The target is an oxidoreductase of the short-chain dehydrogenase/reductase (SDR) family, from the Bacteroidota/Chlorobiota group. Its site combines strand residues, which offer nonpolar side chains and exposed backbone, with neighboring helices and loops.

Target sequence: MFKDKIAIVTGGTGALGRVIVNHFAAQGMKVYVPVRSMPEFMKVFEQTDETEFRGLPRRYGLPCDATNETDVKEFCDNVVKQEKRIDYLVNTVGGYHPKRNVIDTDRELIEKQLLLNFYTTFFFTKHTLTYFKMSNFGRVVSIGAKPAVETTAGKFAYSFSKMGVVNLMQTLAAEHKDDNITFNSIIPSVIDTPANRESMQNQDFSKWVTPREIAEKCLFLMGNVAKSYSGNVIKMYGNV

Starting nanobody (VHH): EVQLVESGGGLVQAGGSLRLSCVASGITISDKIMAWYRQPPGNERDWVATIMGSSTYYADSVKGRFTVSRDNAKNTLYLQMNSLEPEDTATYYCWDVVNKIWGQGTLVTVSS

The predicted pose of the binder on its target:
Amino acid sequence: MFKDKIAIVTGGTGALGRVIVNHFAAQGMKVYVPVRSMPEFMKVFEQTDETEFRGLPRRYGLPCDATNETDVKEFCDNVVKQEKRIDYLVNTVGGYHPKRNVIDTDRELIEKQLLLNFYTTFFFTKHTLTYFKMSNFGRVVSIGAKPAVETTAGKFAYSFSKMGVVNLMQTLAAEHKDDNITFNSIIPSVIDTPANRESMQNQDFSKWVTPREIAEKCLFLMGNVAKSYSGNVIKMYGNV
Amino acid sequence: EVQLVESGGGLVQAGGSLRLSCVASGITISDKIMAWYRQPPGNERDWVATIMGSSTYYADSVKGRFTVSRDNAKNTLYLQMNSLEPEDTATYYCWDVVNKIWGQGTLVTVSS
């Protein structure tokens, strides 16, 4: 039963994030989406036919720069001010870099990738955790990347930053083993999105994992049936 | 019954200023997440500004020229618009973000 549960989905206007947002809203959750671009939120959600859960609005876009900790704290605090709690967090913010061997990787690239891929997840997880502790309930799912667990050449800064996400989830799972708060990572391979189809036109798209499959796993991990699942690194590679 | 009523729109020359007001009744706007949107003629509504707690956020197109504020004693949301440009011509709406309540709108026309 997810009706009226309060979710935050970071990166919620992205190709994966929007599917998660819509899937959660269809269950009756109230879904808060921190966005850098309110026009993009409106384009993705408000310009489509708004089939809200039983006629009730369920998706809320609010301005927030996920790389700015003050913005993140303000976002989380104001969600609680309005809704009195936060139940679920899905972290999807991330970004890749062009291939760069380690010998050619400078400090700035590493710092940029850490800010985008790790600190965004860290800030939201930290500032929602305060509220999860107060209610003794929380479900956190962070979207990782295959290079974070299966290292490949040319992706060090990206891989390193995403390894941090996995480590953060596992560390928090250990710290909260006696609490009703869970922390898990979903590790997709190539996600079947329009952008990926465009950039990899010669590949068999049927082998890729779909945003819907990932959204379904996120929903499972939010439920009471998944209360014993914490610290897990869940590979969703499709046939790749 | 909750109502949001905008006022202060009108005709202004480029470079000018206007202050819009949105008076709320049936709710208390203190500590609510409130926003301004605008709808240019023949176009979709665009986000302009949000006030959330003590923080304010602005669309890139208005940043540095527009200021959102509120007066809790008057239960009123404001939008101060400076250095107006013809592309700011629109009907401006205030919006209670969480309760999903729109005002009726006030027209701003900026002539060149």
């Amino acid at each position: 039963m997810f009706k009226d549960k309060i979710a935050i989905v970071t990166g919620g206007t992205g190709a994966l994030g929007r599917v998660i947002v819509n899937h959660f809203a269809a269950q009756g959750m109230k879904v808060y989406v921190p966005v850098r671009s309110m026009p993009e939120f409106m384009k993705v959600f408000e310009q489509t036919d708004e089939t809200e859960f039983r006629g009730l609005p369920r998706r809320y876009g609010l301005p927030c720069d996920a790389t700015n900790e003050t913005d993140v704290k303000e976002f989380c605090d104001n969600v609680v001010k309005q809704e009195k709690r936060i139940d679920y967090l899905v972290n999807t913010v991330g970004g890749y870099h062009p291939k760069r061997n380690v010998i050619d990787t400078d400090r700035e690239l590493i710092e940029k990738q850490l800010l985008l891929n790790f600190y965004t997840t860290f800030f939201f997880t930290k500032h929602t955790l305060t509220y999860f502790k107060m209610s003794n309930f929380g479900r956190v799912v962070s979207i990782g990347a295959k290079p974070a667990v299966e290292t490949t050449a040319g992706k060090f800064a990206y891989s390193f930053s995403k390894m941090g996400v996995v480590n953060l989830m596992q560390t928090l799972a250990a710290e909260h083993k006696d609490d009703n708060i869970t922390f898990n990572s979903i590790i997709p391979s190539v996600i079947d999105t329009p952008a990926n189809r465009e950039s990899m036109q010669n590949q068999d798209f049927s082998k890729w994992v779909t945003p819907r499959e990932i959204a379904e796993k996120c929903l499972f991990l939010m439920g009471n049936v998944a209360k014993s699942y914490s610290g897990n690194v869940i590979k969703m590679y499709g046939n790749v | 019954e909750v109502q949001l009523v905008e006022s202060g729109g009108g005709l202004v020359q480029a470079g000018g200023s206007l202050r819009l007001s949105c008076v709320a009744s049936g709710i208390t706007i203190s500590d609510k997440i409130m926003a301004w949107y605008r709808q240019p003629p023949g176009n979709e509504r665009d986000w302009v500004a949000t006030i959330m707690g003590s923080s304010t956020y602005y669309a890139d197109s208005v940043k540095g020229r527009f200021t959102v504020s509120r007066d809790n004693a008057k239960n009123t949301l404001y939008l101060q618009m400076n250095s107006l440009e013809p592309e700011d011509t629109a009907t401006y709406y205030c919006w209670d973000v969480v309760n999903k309540i729109w005002g009726q709108g006030t027209l701003v026309t900026v002539s060149s």

Each chain is numbered sequentially, without an antibody numbering scheme. All structures and binding effects described here are computed predictions, not experimental measurements.

Initially, the binder's CDR2 lies against target L62, P63, E74 and N78, while CDR1 reaches L62 and Q82. CDR3 meets target P57, R59, Y60 and Q82, and the framework covers M38, M42 and P63. Each design is compared with its parent, the best design up to that point.

## Design 1: V98P + K100D

V98P + K100D comes out far behind in the prediction. Binder K100 lies against target P57 and Y60 and hydrogen-bonds to the R59 backbone, whereas the shorter aspartate hardly reaches the target. P98 gains a backbone hydrogen bond to target Y60, but the pose shifts, and neither swap can be blamed alone.

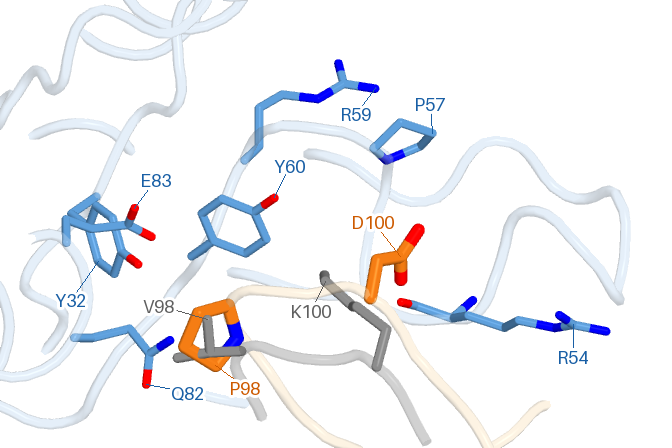
V98P + K100D near target P57, Y60 and Q82, with old side chains gray, new ones orange and target residues blue. These views use one predicted model apiece and draw its polar contacts as dashes; the text counts only contacts that most of the models share.

## Design 2: Y57D

Y57D is predicted to destabilize the complex greatly. Both side chains contact target P63, but aspartate offers less nonpolar surface and brings a negative charge toward target D71 and E74, which probably repel it.

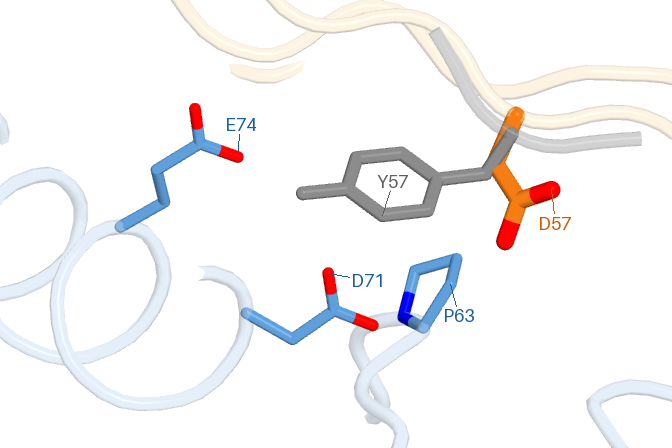
Y57D beside target P63, D71 and E74.

## Design 3: S55N + V97N

S55N + V97N is expected to hurt. N55 trades contact with target E74 for a hydrogen bond to N78, and N97 bonds to the target R59 backbone where valine made little contact. However, the binder moves, separating T50 from target P63 and breaking the G53 backbone bond to target N78. These losses may outweigh the gains.

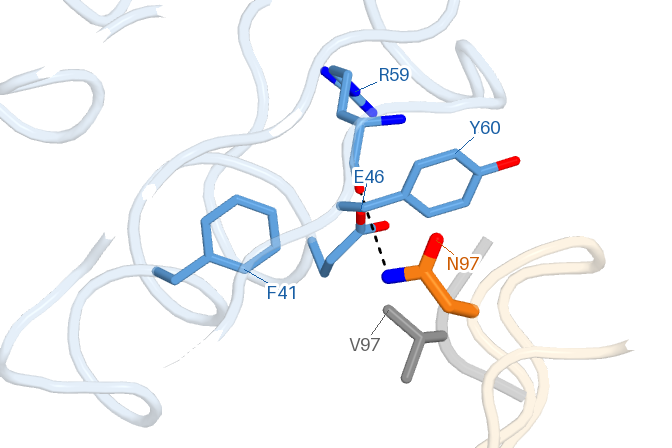
V97N near target R59 and Y60, with the old binder superimposed on the new pose.

## Design 4: S54G + Y57M

With S54G + Y57M, the prediction falls well behind the parent. G54 adds a backbone hydrogen bond to target E74, and methionine retains tyrosine's contact with target P63, so the contacts do not explain the decline.

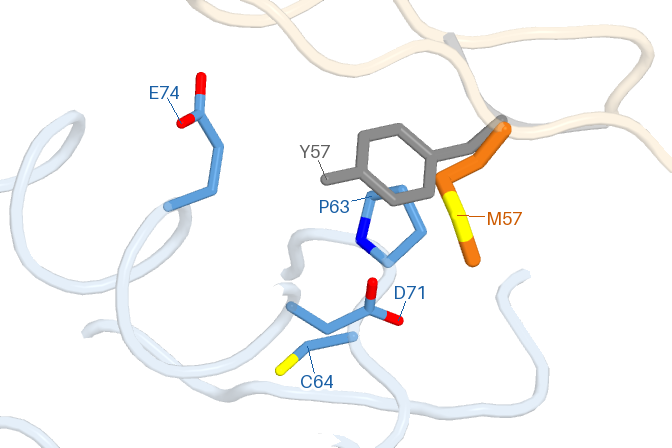
Y57M beside target P63, D71 and E74.

## Design 5: G53P + Y57K

G53P + Y57K is predicted to stabilize the complex, and both swaps are kept. Lysine preserves the contact with target P63 and adds salt bridges to D71 and E74, complementing this acidic patch. Proline replaces glycine's backbone bond with packing against target N78 and K81, while binder S54 and S55 gain hydrogen bonds to N78. Charge pairing and a stiffer loop may both contribute.

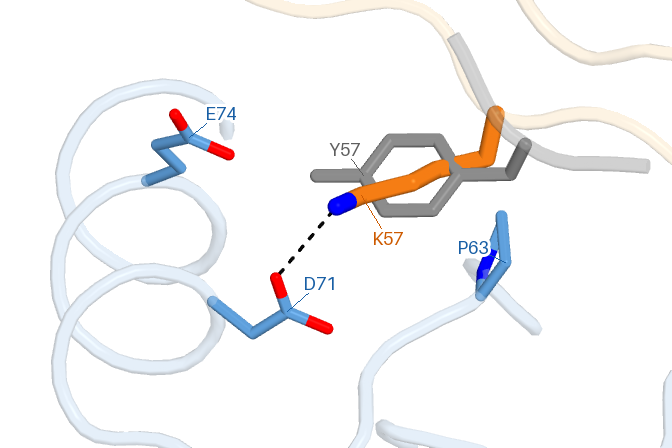
Y57K beside target P63, D71 and E74.

## Design 6: V97E + N99K

V97E + N99K comes out ahead in the prediction and becomes the parent. Unlike valine, E97 rests firmly against target Y60 and hydrogen-bonds to the G61 backbone, which may offset its closeness to the like-charged target E46. Position 99 goes from no steady contact to grazing target P57, and binder W47 gains contact with target P39.

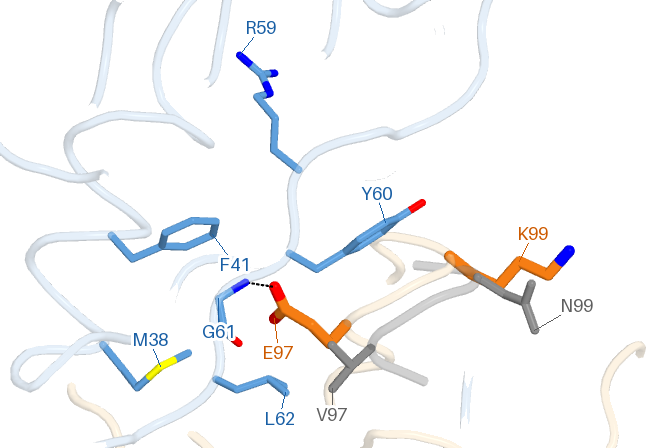
V97E + N99K near target R59, Y60 and G61.

## Design 7: S54W + E97F

The prediction places S54W + E97F behind the parent. Tryptophan spreads over target D77, N78 and K81 but loses serine's side-chain hydrogen bond to N78. Phenylalanine contacts target Y32, Y60 and L62 but cannot bond to the G61 backbone. The added bulk apparently does not compensate for these polar interactions.

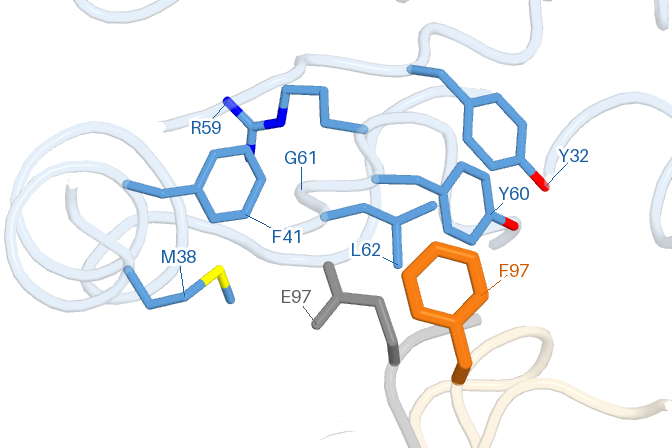
E97F among target Y32, Y60, G61 and L62.

## Design 8: S54Q + K100Y

S54Q + K100Y is expected to hurt substantially. Q54 keeps only the backbone bond to target N78. Y100 preserves lysine's contacts with target P57, R59 and Y60 but cannot form its salt bridge to E46. Either loss could matter.

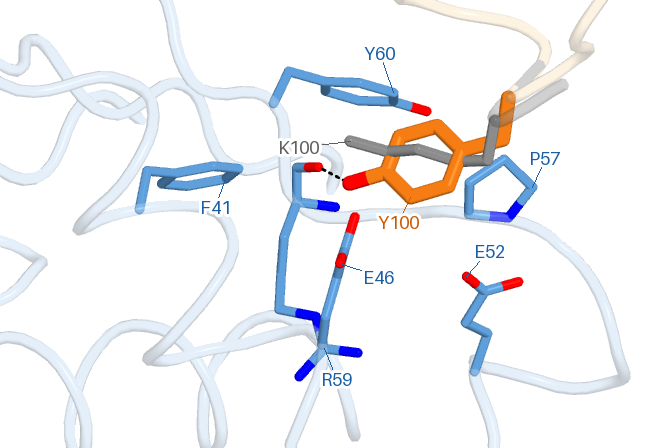
K100Y near target E46, P57, R59 and Y60.

## Design 9: S30K + E97Q

Strong destabilization is predicted for S30K + E97Q. Position 30 has no steady target contact before or after. Glutamine keeps the bond to the target G61 backbone and removes the like-charge pairing with E46, but binder positions 97 and 98 both lose their packing against target Y60, a possible cause.

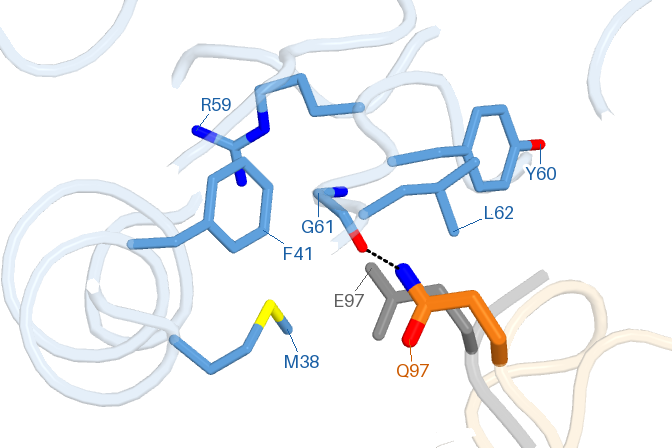
E97Q near target Y60, G61 and L62.

## Design 10: V98G

V98G is expected to help and is carried forward. Valine sits against target Y60 and Q82, whereas glycine only brushes P57 and Y60, so the contacts do not account for the gain. Glycine may let CDR3 adopt a less strained conformation.

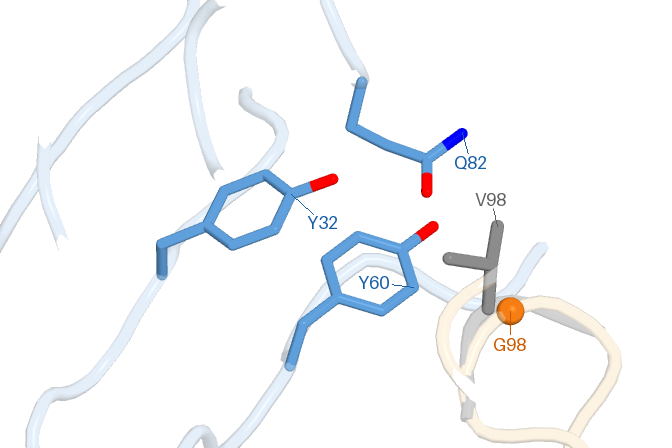
V98G near target Y32, Y60 and Q82.

## Design 11: S30E + P53G

S30E + P53G trails the parent by a wide margin in the prediction. Position 30 still makes no lasting contact. Glycine gives up proline's packing against target N78 and K81, and binder S54 loses its hydrogen bonds to N78. A looser CDR2 may cost more than binder D31 recovers through new interactions with target K81 and Q82.

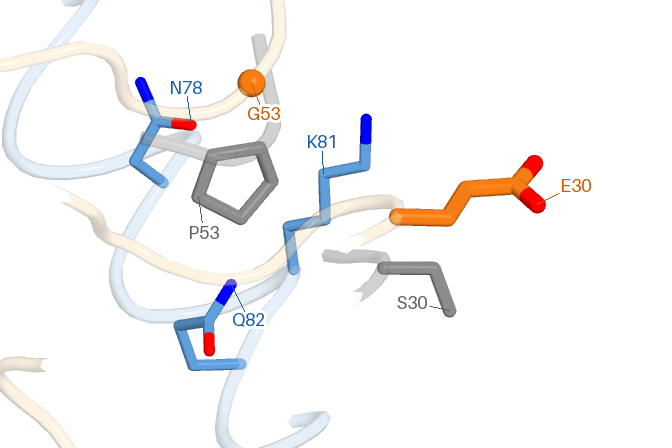
S30E + P53G with target N78, K81 and Q82.

## Design 12: P53T + K57I

P53T + K57I is predicted to destabilize the complex severely. Isoleucine still touches target P63 but forfeits the salt bridges to D71 and E74, while threonine leaves target N78 and K81 to bond with Q82. The pose shifts, and binder I33, W47 and T50 lose contact with target L62, P39 and P63, respectively.

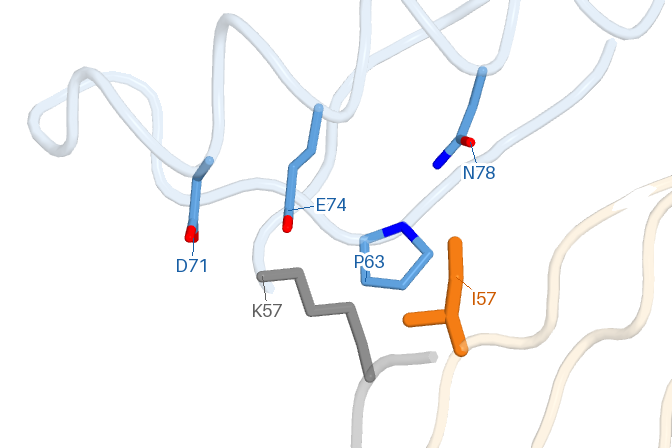
K57I beside target P63, D71 and E74.

## Design 13: P53A + S54T

P53A + S54T comes out about level in the prediction, so the parent stays. Alanine keeps the contact with target K81 and makes a backbone bond to N78. Threonine, which also carries a hydroxyl, reproduces serine's hydrogen bonds to target N78, plausibly explaining why the pair is tolerated.

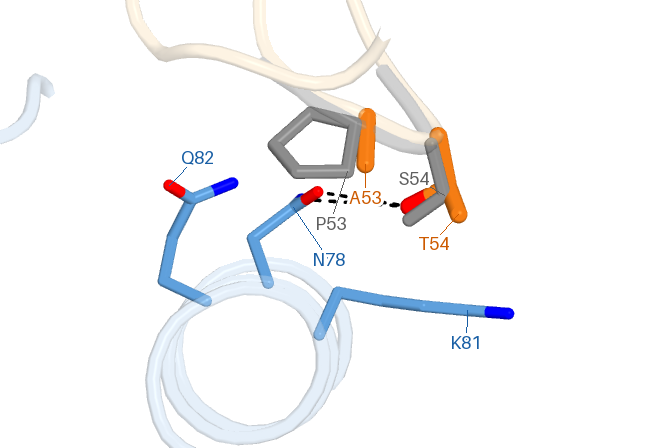
P53A + S54T beside target N78, K81 and Q82.

## Design 14: P53G + S54D

For P53G + S54D, the prediction is a large step backward. Position 53 loses most of its contact with target N78 and K81, and position 54 no longer bonds to N78. Despite its opposite charge, aspartate forms no salt bridge with target K81.

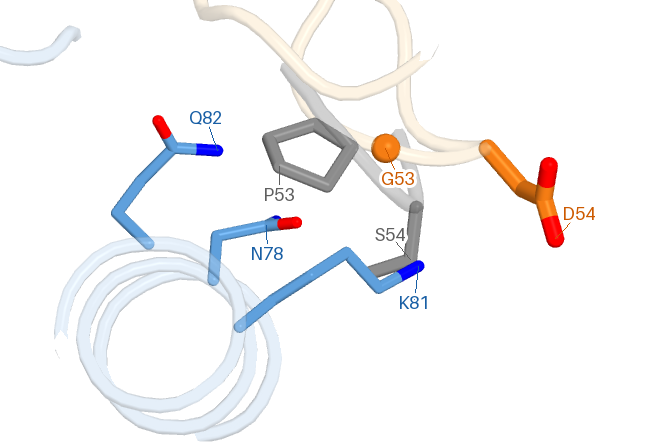
P53G + S54D beside target N78, K81 and Q82.

## Design 15: M52Q

M52Q is expected to hurt considerably. Methionine spans target L62, P63 and N78, whereas glutamine hydrogen-bonds to N78 and leaves the other two. Binder Y37 also loses target M42. The new bond appears to be a poor substitute for nonpolar packing.

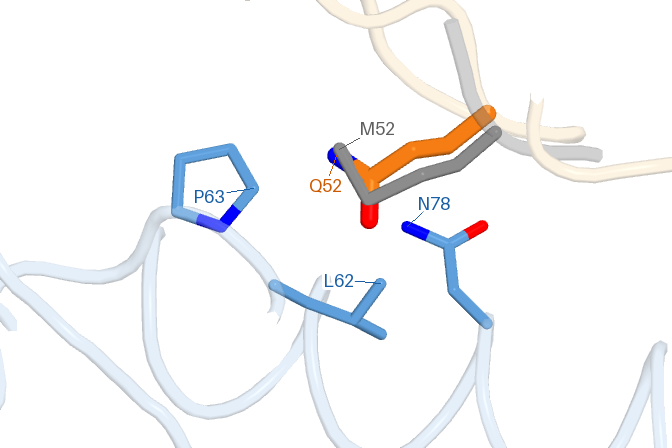
M52Q near target L62, P63 and N78.

## Design 16: K32Y + P53L

K32Y + P53L comes out behind in the prediction. Position 32 only skims target Q82 with either side chain. Leucine moves the packing at position 53 from target N78 and K81 to K81 and Q82, and makes a backbone bond to N78. Binder M52 loses target P63, perhaps because the loop adjusts.

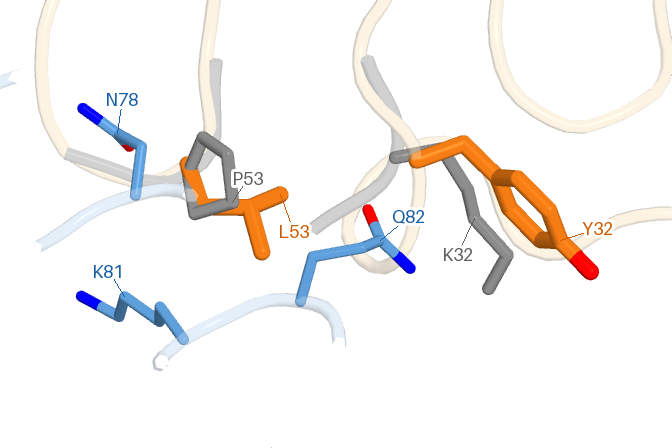
K32Y + P53L near target N78, K81 and Q82.

## The final design and the target's preferences

Design 10 is the best overall. It carries G53P + Y57K + V97E + V98G + N99K, comes out far ahead of the start in the prediction, and has a confidently modelled interface.

Final sequence: EVQLVESGGGLVQAGGSLRLSCVASGITISDKIMAWYRQPPGNERDWVATIMPSSTKYADSVKGRFTVSRDNAKNTLYLQMNSLEPEDTATYYCWDEGKKIWGQGTLVTVSS

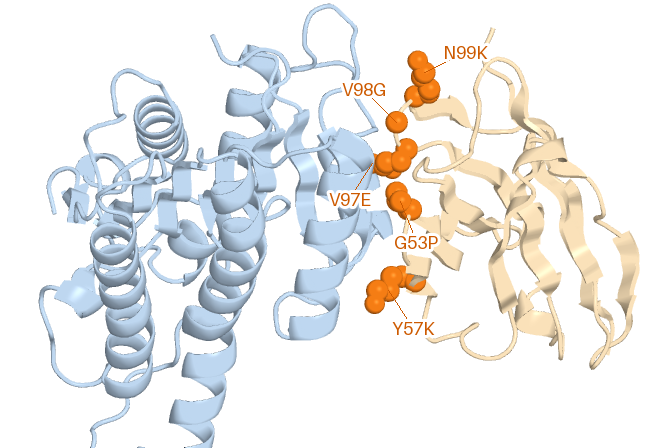
The final complex, with the target pale blue, the binder pale orange and side chains that differ from the start as orange spheres.

In CDR2, the predictions favor nonpolar methionine at 52, over target L62 and P63, and lysine at 57, facing target D71 and E74. They also favor a compact residue at 53 followed by a small hydroxyl side chain at 54 that bonds to target N78: proline and serine, or about equally alanine and threonine.

In CDR3, they favor glutamate at 97 against target Y60 and the G61 backbone, glycine at 98, and lysine at 100 to reach target E46 and the R59 backbone. Binder I33, Y37, W47, T50, W95 and W102 supply further packing, much of it around target M42 and P63, although none was varied.

The clearest swaps to avoid are aspartate at 57 and glutamine at 52, each unfavorable alone. Evidence from paired swaps is less certain, but it argues against glycine at 53, losing the hydroxyl at 54, replacing glutamate at 97, and removing the positive charge at 57 or 100.